User: The target is a bacterial GTP pyrophosphokinase.

Target sequence: MDIEKPAWILKEKIFSEDHMFTRMLGYAIEENLSETYQALYYARDKHAGQTRKKSPYTQEHIPYIIHPLMMACHAHAMGIKDDRLLATILLHDVCEDCGVAPEELPFSDTVKEAVKLLTKPVDYSGTADEKKKYYDGIATNAMASIVKGLDRCNNVSVMAMAFSTEKMIDYVEETQEYLYPILEKLKYDNLEYNDAVFLIKYQLRSMLETIKAFIIKLN

Starting binder: FTKEDLVRGLIDIFEVAMEDNGSAFDPGAPFSYKKLEETAEEWKSQTVEEAQERLVELFELWRR

Predicted starting complex, target first:
Amino acid sequence: MDIEKPAWILKEKIFSEDHMFTRMLGYAIEENLSETYQALYYARDKHAGQTRKKSPYTQEHIPYIIHPLMMACHAHAMGIKDDRLLATILLHDVCEDCGVAPEELPFSDTVKEAVKLLTKPVDYSGTADEKKKYYDGIATNAMASIVKGLDRCNNVSVMAMAFSTEKMIDYVEETQEYLYPILEKLKYDNLEYNDAVFLIKYQLRSMLETIKAFIIKLN
Amino acid sequence: FTKEDLVRGLIDIFEVAMEDNGSAFDPGAPFSYKKLEETAEEWKSQTVEEAQERLVELFELWRR
Repeated sequence: MDIEKPAWILKEKIFSEDHMFTRMLGYAIEENLSETYQALYYARDKHAGQTRKKSPYTQEHIPYIIHPLMMACHAHAMGIKDDRLLATILLHDVCEDCGVAPEELPFSDTVKEAVKLLTKPVDYSGTADEKKKYYDGIATNAMASIVKGLDRCNNVSVMAMAFSTEKMIDYVEETQEYLYPILEKLKYDNLEYNDAVFLIKYQLRSMLETIKAFIIKLN
Repeated sequence: FTKEDLVRGLIDIFEVAMEDNGSAFDPGAPFSYKKLEETAEEWKSQTVEEAQERLVELFELWRR
């Protein structure tokens, strides 16, 4: 089987760092999203020089900022135009990856609270008790719940390139056990973003069912 | 927004647009170093709202 090697980086210009940054910058200016505007620059500065793991297929490194930018572009395309929610998307990994305490972020308390809930504790090892506590915290906050859904969609979309089959199975199980209930509750409780939550759920469930079917075919 | 915020956004929009179009040194192009300088100079005598409206126009032009 000589299928073309998968692309680690989507190569189209519209998915480049500078185009996605400029897209969100323009919308922030057009829609008066001042916190999102500041978050764009803050996140770019804090993630500068960071990369995701190198592709096993192409040897390319992806600038880390691609992850929150792609999430923000997707969220905005789904109709999410809330300044604080978009800012939270852009900032969601800054504390975990860059050594910034959530309380020290120069942003609104609403954004800092959500980022704090999204930030795993330093000694997190992924036990069932730690997962339950982490996801229970996220479930208390609608913005954190939406951001976690978007984050999982982005990570699942590329995990076959980075994860072993065993780790993929674990991630599928974690998603179904802990995140699916959060997204189901969110649909019921948040009519403003009902279409966006539908799209997040559809994308996530579709990818997981495809991955499970493929894993089963390979034994 | 402050004017300083908008100038920062102006520079970023112009840089990506000039690269896309290859127009940095074409003084007649809508995105060039000459146009960037002229726009920033005009903003010294404009309100934040006027500068913001201009920046939205430039964003829409680039996005086309």

Model: Every structure and every effect on binding described here is a computational prediction, not a measurement.

User: Weaker or stronger: the binder with serine in place of both Asp5 and Arg63?

Model: Neither, by prediction, so the starting binder remains the template. In the binder's first helix, Ser5 keeps a backbone hydrogen bond to the target's Tyr37 but loses aspartate's packing on that ring and its hydrogen bond to Gln38. In the third helix, Ser63 gives up the hydrogen bond and packing with the target's Tyr27. The contacts don't explain why these losses cost so little.

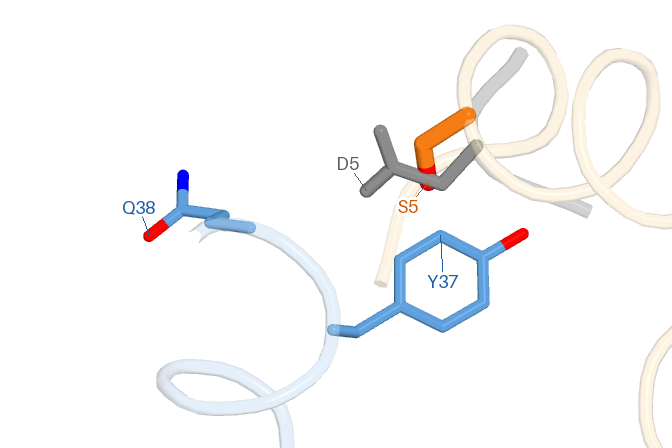
Serine in place of Asp5 beside the target's Tyr37 and Gln38, with the old side chain gray, the new one orange and target residues blue. Throughout, dashed lines are the polar contacts of just the one model drawn; the discussion ignores those that don't recur across predictions.

User: State whether glycine in place of Arg8 is favourable or unfavourable for binding.

Model: Unfavourable, the prediction says, and the template stays. Arg8, in the first helix, lies against the target's Tyr41, whereas glycine only grazes Tyr37 and Tyr41. The binder's Gly9 and Arg63 also lose hydrogen bonds. Glycine probably both uncovers the ring and loosens the helix.

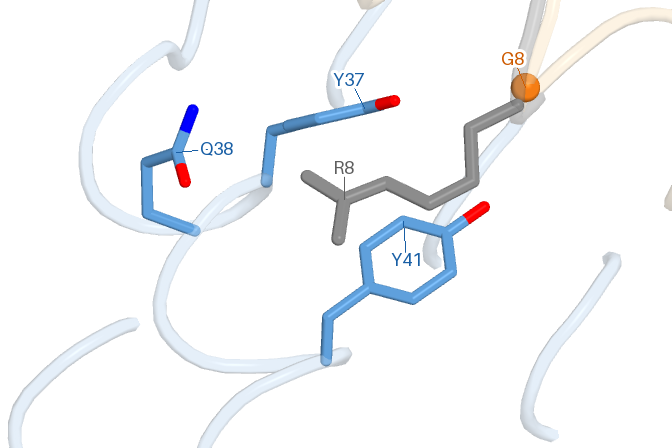
Glycine in place of Arg8, with the target's Tyr37, Gln38 and Tyr41.

User: With histidine in place of Glu19, does the binder become less sticky toward the target?

Model: No, it is modelled as about equally sticky, so the mutation is not kept. Glu19, in the first helix, sits near the target's like-charged Asp18, while histidine makes no lasting contact. Any relief may be offset by losses elsewhere, including the salt bridge from the binder's Asp20 to the target's Lys13.

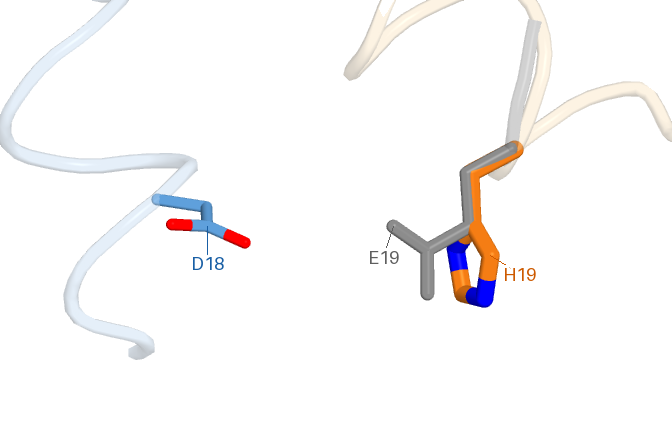
Histidine in place of Glu19, with the target's Asp18.

User: If the binder carried glutamate in place of Asp5, would its binding get stronger?

Model: Yes, it is predicted to get stronger, and this design becomes the template. Like aspartate, Glu5 packs on the target's Tyr37 and hydrogen-bonds to Tyr37 and Gln38. Nearby, the binder's Phe1 gains packing on the target's Ala28, though some other contacts fade. The longer side chain may let the helix settle more comfortably, but the contacts give no clear cause.

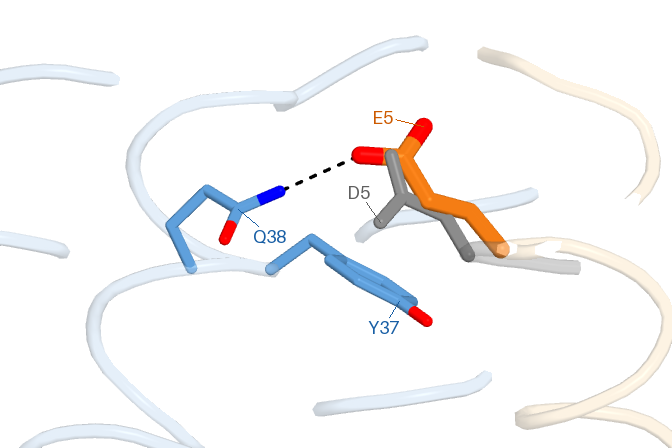
Glutamate in place of Asp5, with the target's Tyr37 and Gln38.

User: How does phenylalanine in place of Glu5 change affinity?

Model: It lowers predicted affinity sharply, so Glu5 stays. The ring packs on the target's Tyr37 and Gln38 but cannot hydrogen-bond to Gln38, and the binder's Phe1 slips off the target's Ala28 and Ile29. Since the earlier serine design tolerates losing that bond, the likelier problem is bulk shifting the helix.

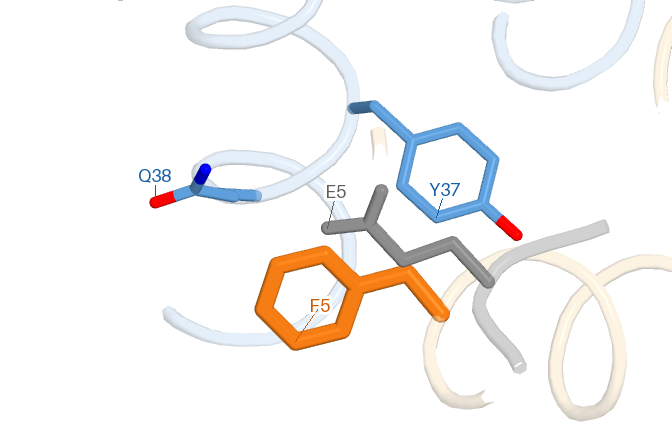
Phenylalanine in place of Glu5, with the target's Tyr37 and Gln38.

User: Weaker or stronger: the binder with methionine in place of Glu19?

Model: Neither, as modelled, and the template keeps Glu19. Methionine removes the like charge near the target's Asp18 without forming a steady contact. Together with the histidine result, this suggests the repulsion matters little.

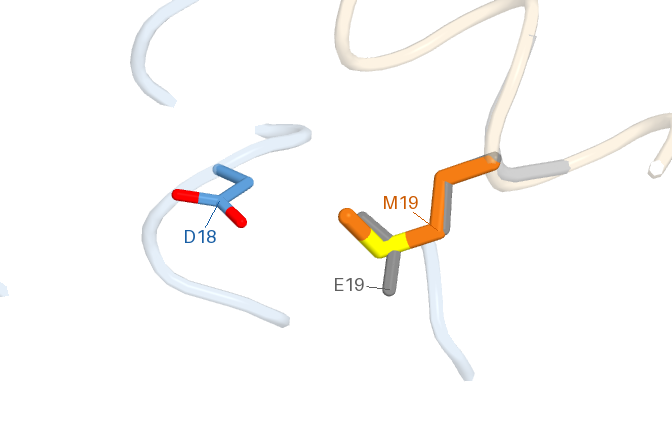
Methionine in place of Glu19, with the target's Asp18.

User: Are tryptophan in place of Arg8 and methionine in place of Gln52 favourable or unfavourable?

Model: Strongly unfavourable in the prediction, so neither is kept. Trp8 still packs on the target's Tyr41, adds a backbone hydrogen bond to it and removes a like charge near Arg44. Gln52, in the binder's third helix, hydrogen-bonds to the target's Asn32 and the backbone of Ile29, which methionine only brushes. Losing those bonds is a plausible cause, but tryptophan's bulk could also contribute.

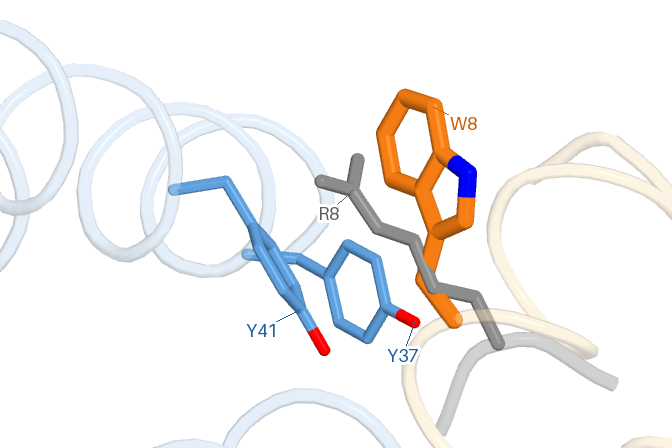
Tryptophan in place of Arg8, with the target's Tyr37 and Tyr41.

User: With tyrosine in place of Leu58 and arginine in place of Glu60, does the binder become less sticky?

Model: No, it is predicted to become stickier, and the template takes both mutations. In the third helix, Glu60 sits near the target's like-charged Glu30. Arg60 turns that repulsion into a salt bridge, and the binder's Arg63 now pairs with Glu30 too. Position 58 has no steady target contact before or after, so the charge reversal is the likelier cause, though no design separates the two.

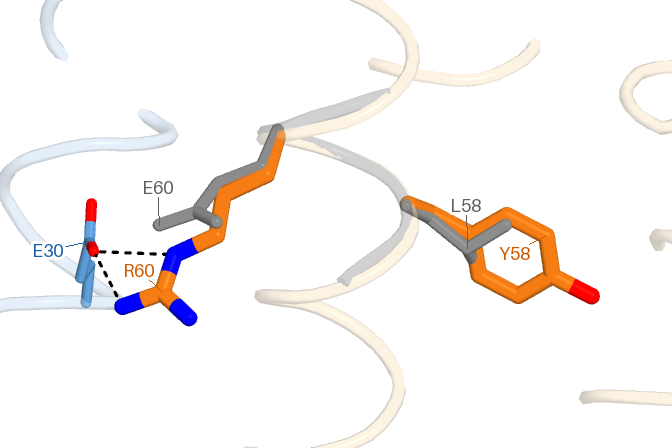
Tyrosine in place of Leu58 and arginine in place of Glu60, with the target's Glu30.

User: If the binder carried glutamine in place of Glu15 and alanine in place of Glu53, would binding get stronger?

Model: No, predicted binding stays about the same, as does the template. These positions, in the first and third helices, form no lasting target contact either way, which probably makes their charges dispensable.

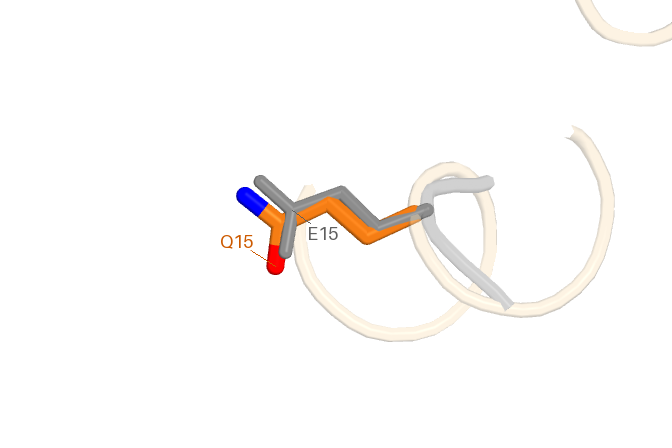
Glutamine in place of Glu15, with no target residue close enough to draw.

User: How do threonine in place of Ser23 and arginine in place of Tyr33 change affinity?

Model: They probably leave it unchanged, by prediction, and are not carried forward. Binder position 23 lies in a loop and position 33 in the second helix, and neither the old nor the new residues engage the target steadily.

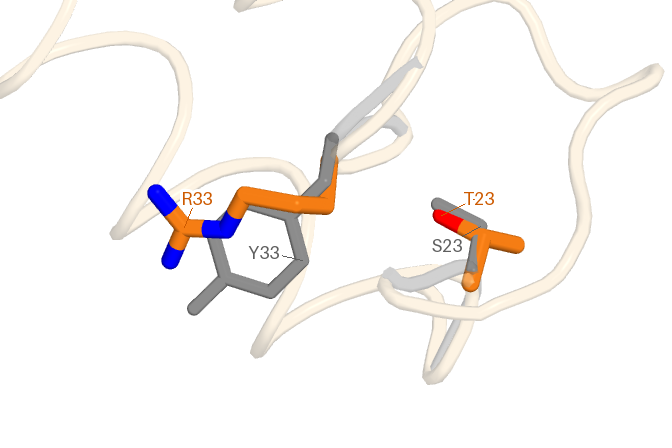
Threonine in place of Ser23 and arginine in place of Tyr33, with no target residue close enough to draw.

User: Weaker or stronger: the binder with asparagine in place of Arg63?

Model: Neither is expected, so Arg63 stays. Asparagine keeps the hydrogen bond to the target's Tyr27 but loses the packing on it and the salt bridge to Glu30. The binder's Arg60 may be partner enough for that acid.

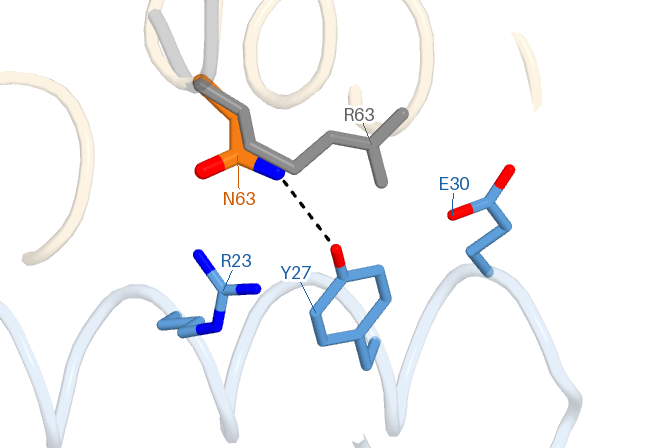
Asparagine in place of Arg63, with the target's Arg23, Tyr27 and Glu30.

User: State whether phenylalanine in place of Trp43 is favourable or unfavourable.

Model: Neither; it looks neutral in the prediction, and the template stands. Neither ring, in the binder's second helix, holds a target contact. The binder's Arg63 loses its hydrogen bond to the target's Tyr27, again at little apparent cost.

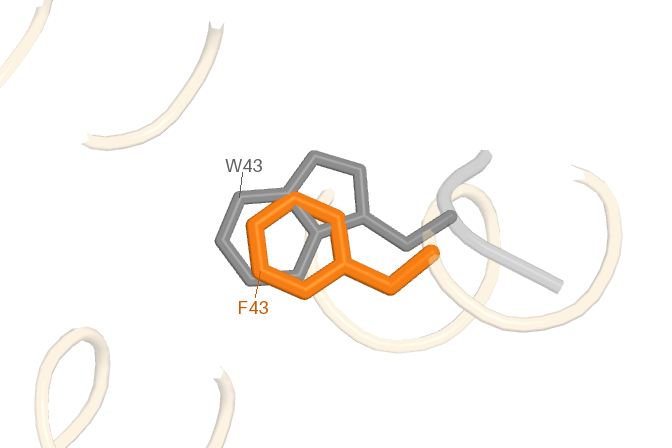
Phenylalanine in place of Trp43, with no target residue close enough to draw.

User: With leucine in place of Gly9 and histidine in place of Trp62, does the binder become less sticky?

Model: Yes, far less sticky by prediction, and both are dropped. This design has no reliable modelled position on the target, so its contacts are unknown. In the template, first-helix Gly9 skims the target's Leu25, Ile29, Tyr37 and Tyr41, where leucine may not fit. Third-helix Trp62 rests on the target's His19, Thr22 and Arg23, a patch histidine would cover less fully. Either mutation could be responsible.

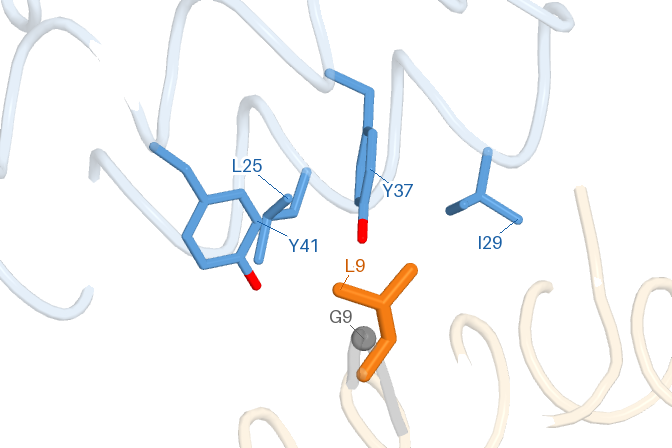
Leucine in place of Gly9, with the target's Leu25, Ile29, Tyr37 and Tyr41.

User: If the binder carried alanine in place of Phe1, would binding get stronger?

Model: No, it is computed to weaken instead, so Phe1 stays. From the loop at the start of the binder, its ring nestles against the target's Ala28, Ile29, Asn32, Ser34 and Tyr37. Alanine keeps none of this, and the binder's Val56 also leaves Ile29. The patch seems to need a large hydrophobic side chain.

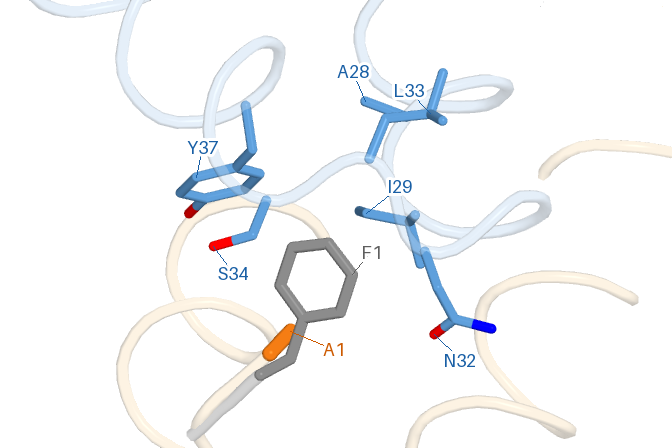
Alanine in place of Phe1, with the target's Ala28, Ile29, Asn32, Leu33, Ser34 and Tyr37.

User: How do lysine in place of Glu5 and alanine in place of Gln52 change affinity?

Model: They lower predicted affinity greatly, and the template is unchanged. Lys5 keeps its contacts with the target's Tyr37 but loses the hydrogen bond to Gln38. Ala52 cannot make glutamine's bonds to the target's Ile29 backbone and Asn32. Both designs replacing Gln52 fare badly, which suggests it matters, but each carries another mutation.

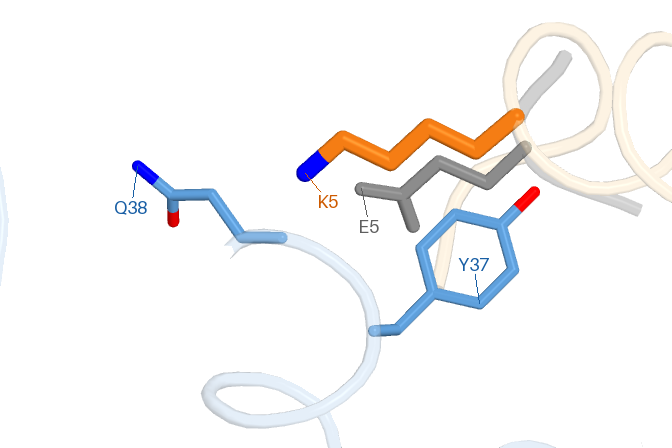
Lysine in place of Glu5, with the target's Tyr37 and Gln38.

User: Weaker or stronger: the binder with arginine in place of Asp12?

Model: Weaker, as predicted here, so Asp12 stays. In the first helix, it hydrogen-bonds to the target's Tyr41. Arginine instead forms a salt bridge with the target's Asp18, hydrogen-bonds to Thr22 and the Asp18 backbone, and packs on Phe21 and Leu25. However, it nears the target's positive Arg44, and the binder's Ile13 and Val56 lose packing. Repulsion and crowding may outweigh the new contacts.

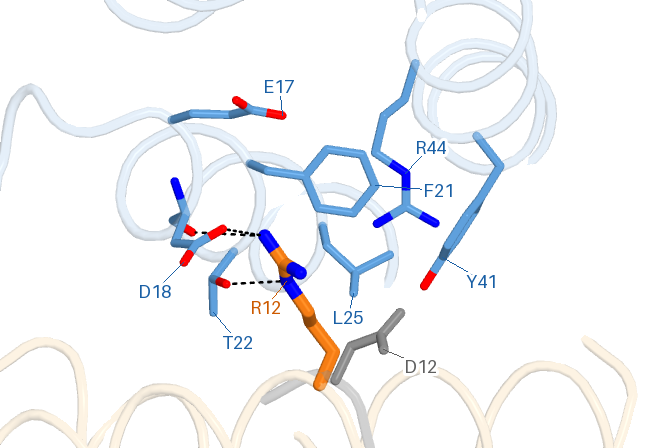
Arginine in place of Asp12, with the target's Glu17, Asp18, Phe21, Thr22, Leu25, Tyr41 and Arg44.

User: Which design is best overall?

Model: The template carrying Glu5, Tyr58 and Arg60. It is predicted to bind far better than the starting binder, with a confidently modelled interface.

Final binder: FTKEELVRGLIDIFEVAMEDNGSAFDPGAPFSYKKLEETAEEWKSQTVEEAQERLVEYFRLWRR

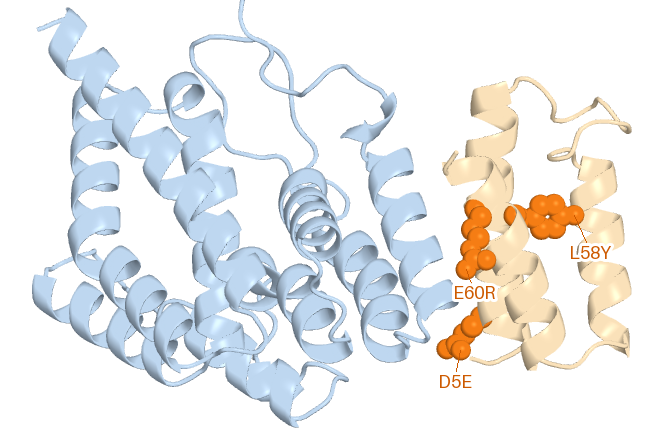
The whole final complex, with the target pale blue, the binder pale orange and side chains that differ from the start as orange spheres.

User: What does this target want from a binder?

Model: The predictions favour a binder whose first and third helices lie across the target's helical face. At its start, they favour a large hydrophobic Phe1 by the target's Ile29 and Tyr37, and glutamate at position 5 by Tyr37 and Gln38. The target's Tyr41 suits a long Arg8 for packing and a short, acidic Asp12 for hydrogen bonding.

From designs with paired mutations, they more tentatively favour a positive residue at 60 facing the target's Glu30, a hydrogen-bonding Gln52, a tiny Gly9 and a broad Trp62. The binder's Ile13, Val16, Leu55, Val56 and Phe59 add hydrophobic packing, and Asp20 pairs with the target's Lys13, though none is varied here.

Binder positions 15, 19, 23, 33, 43, 53 and 63 tolerate the mutations tried. The predictions argue against alanine at 1, phenylalanine at 5, glycine at 8 and arginine at 12, and against assuming that more contacts mean tighter binding.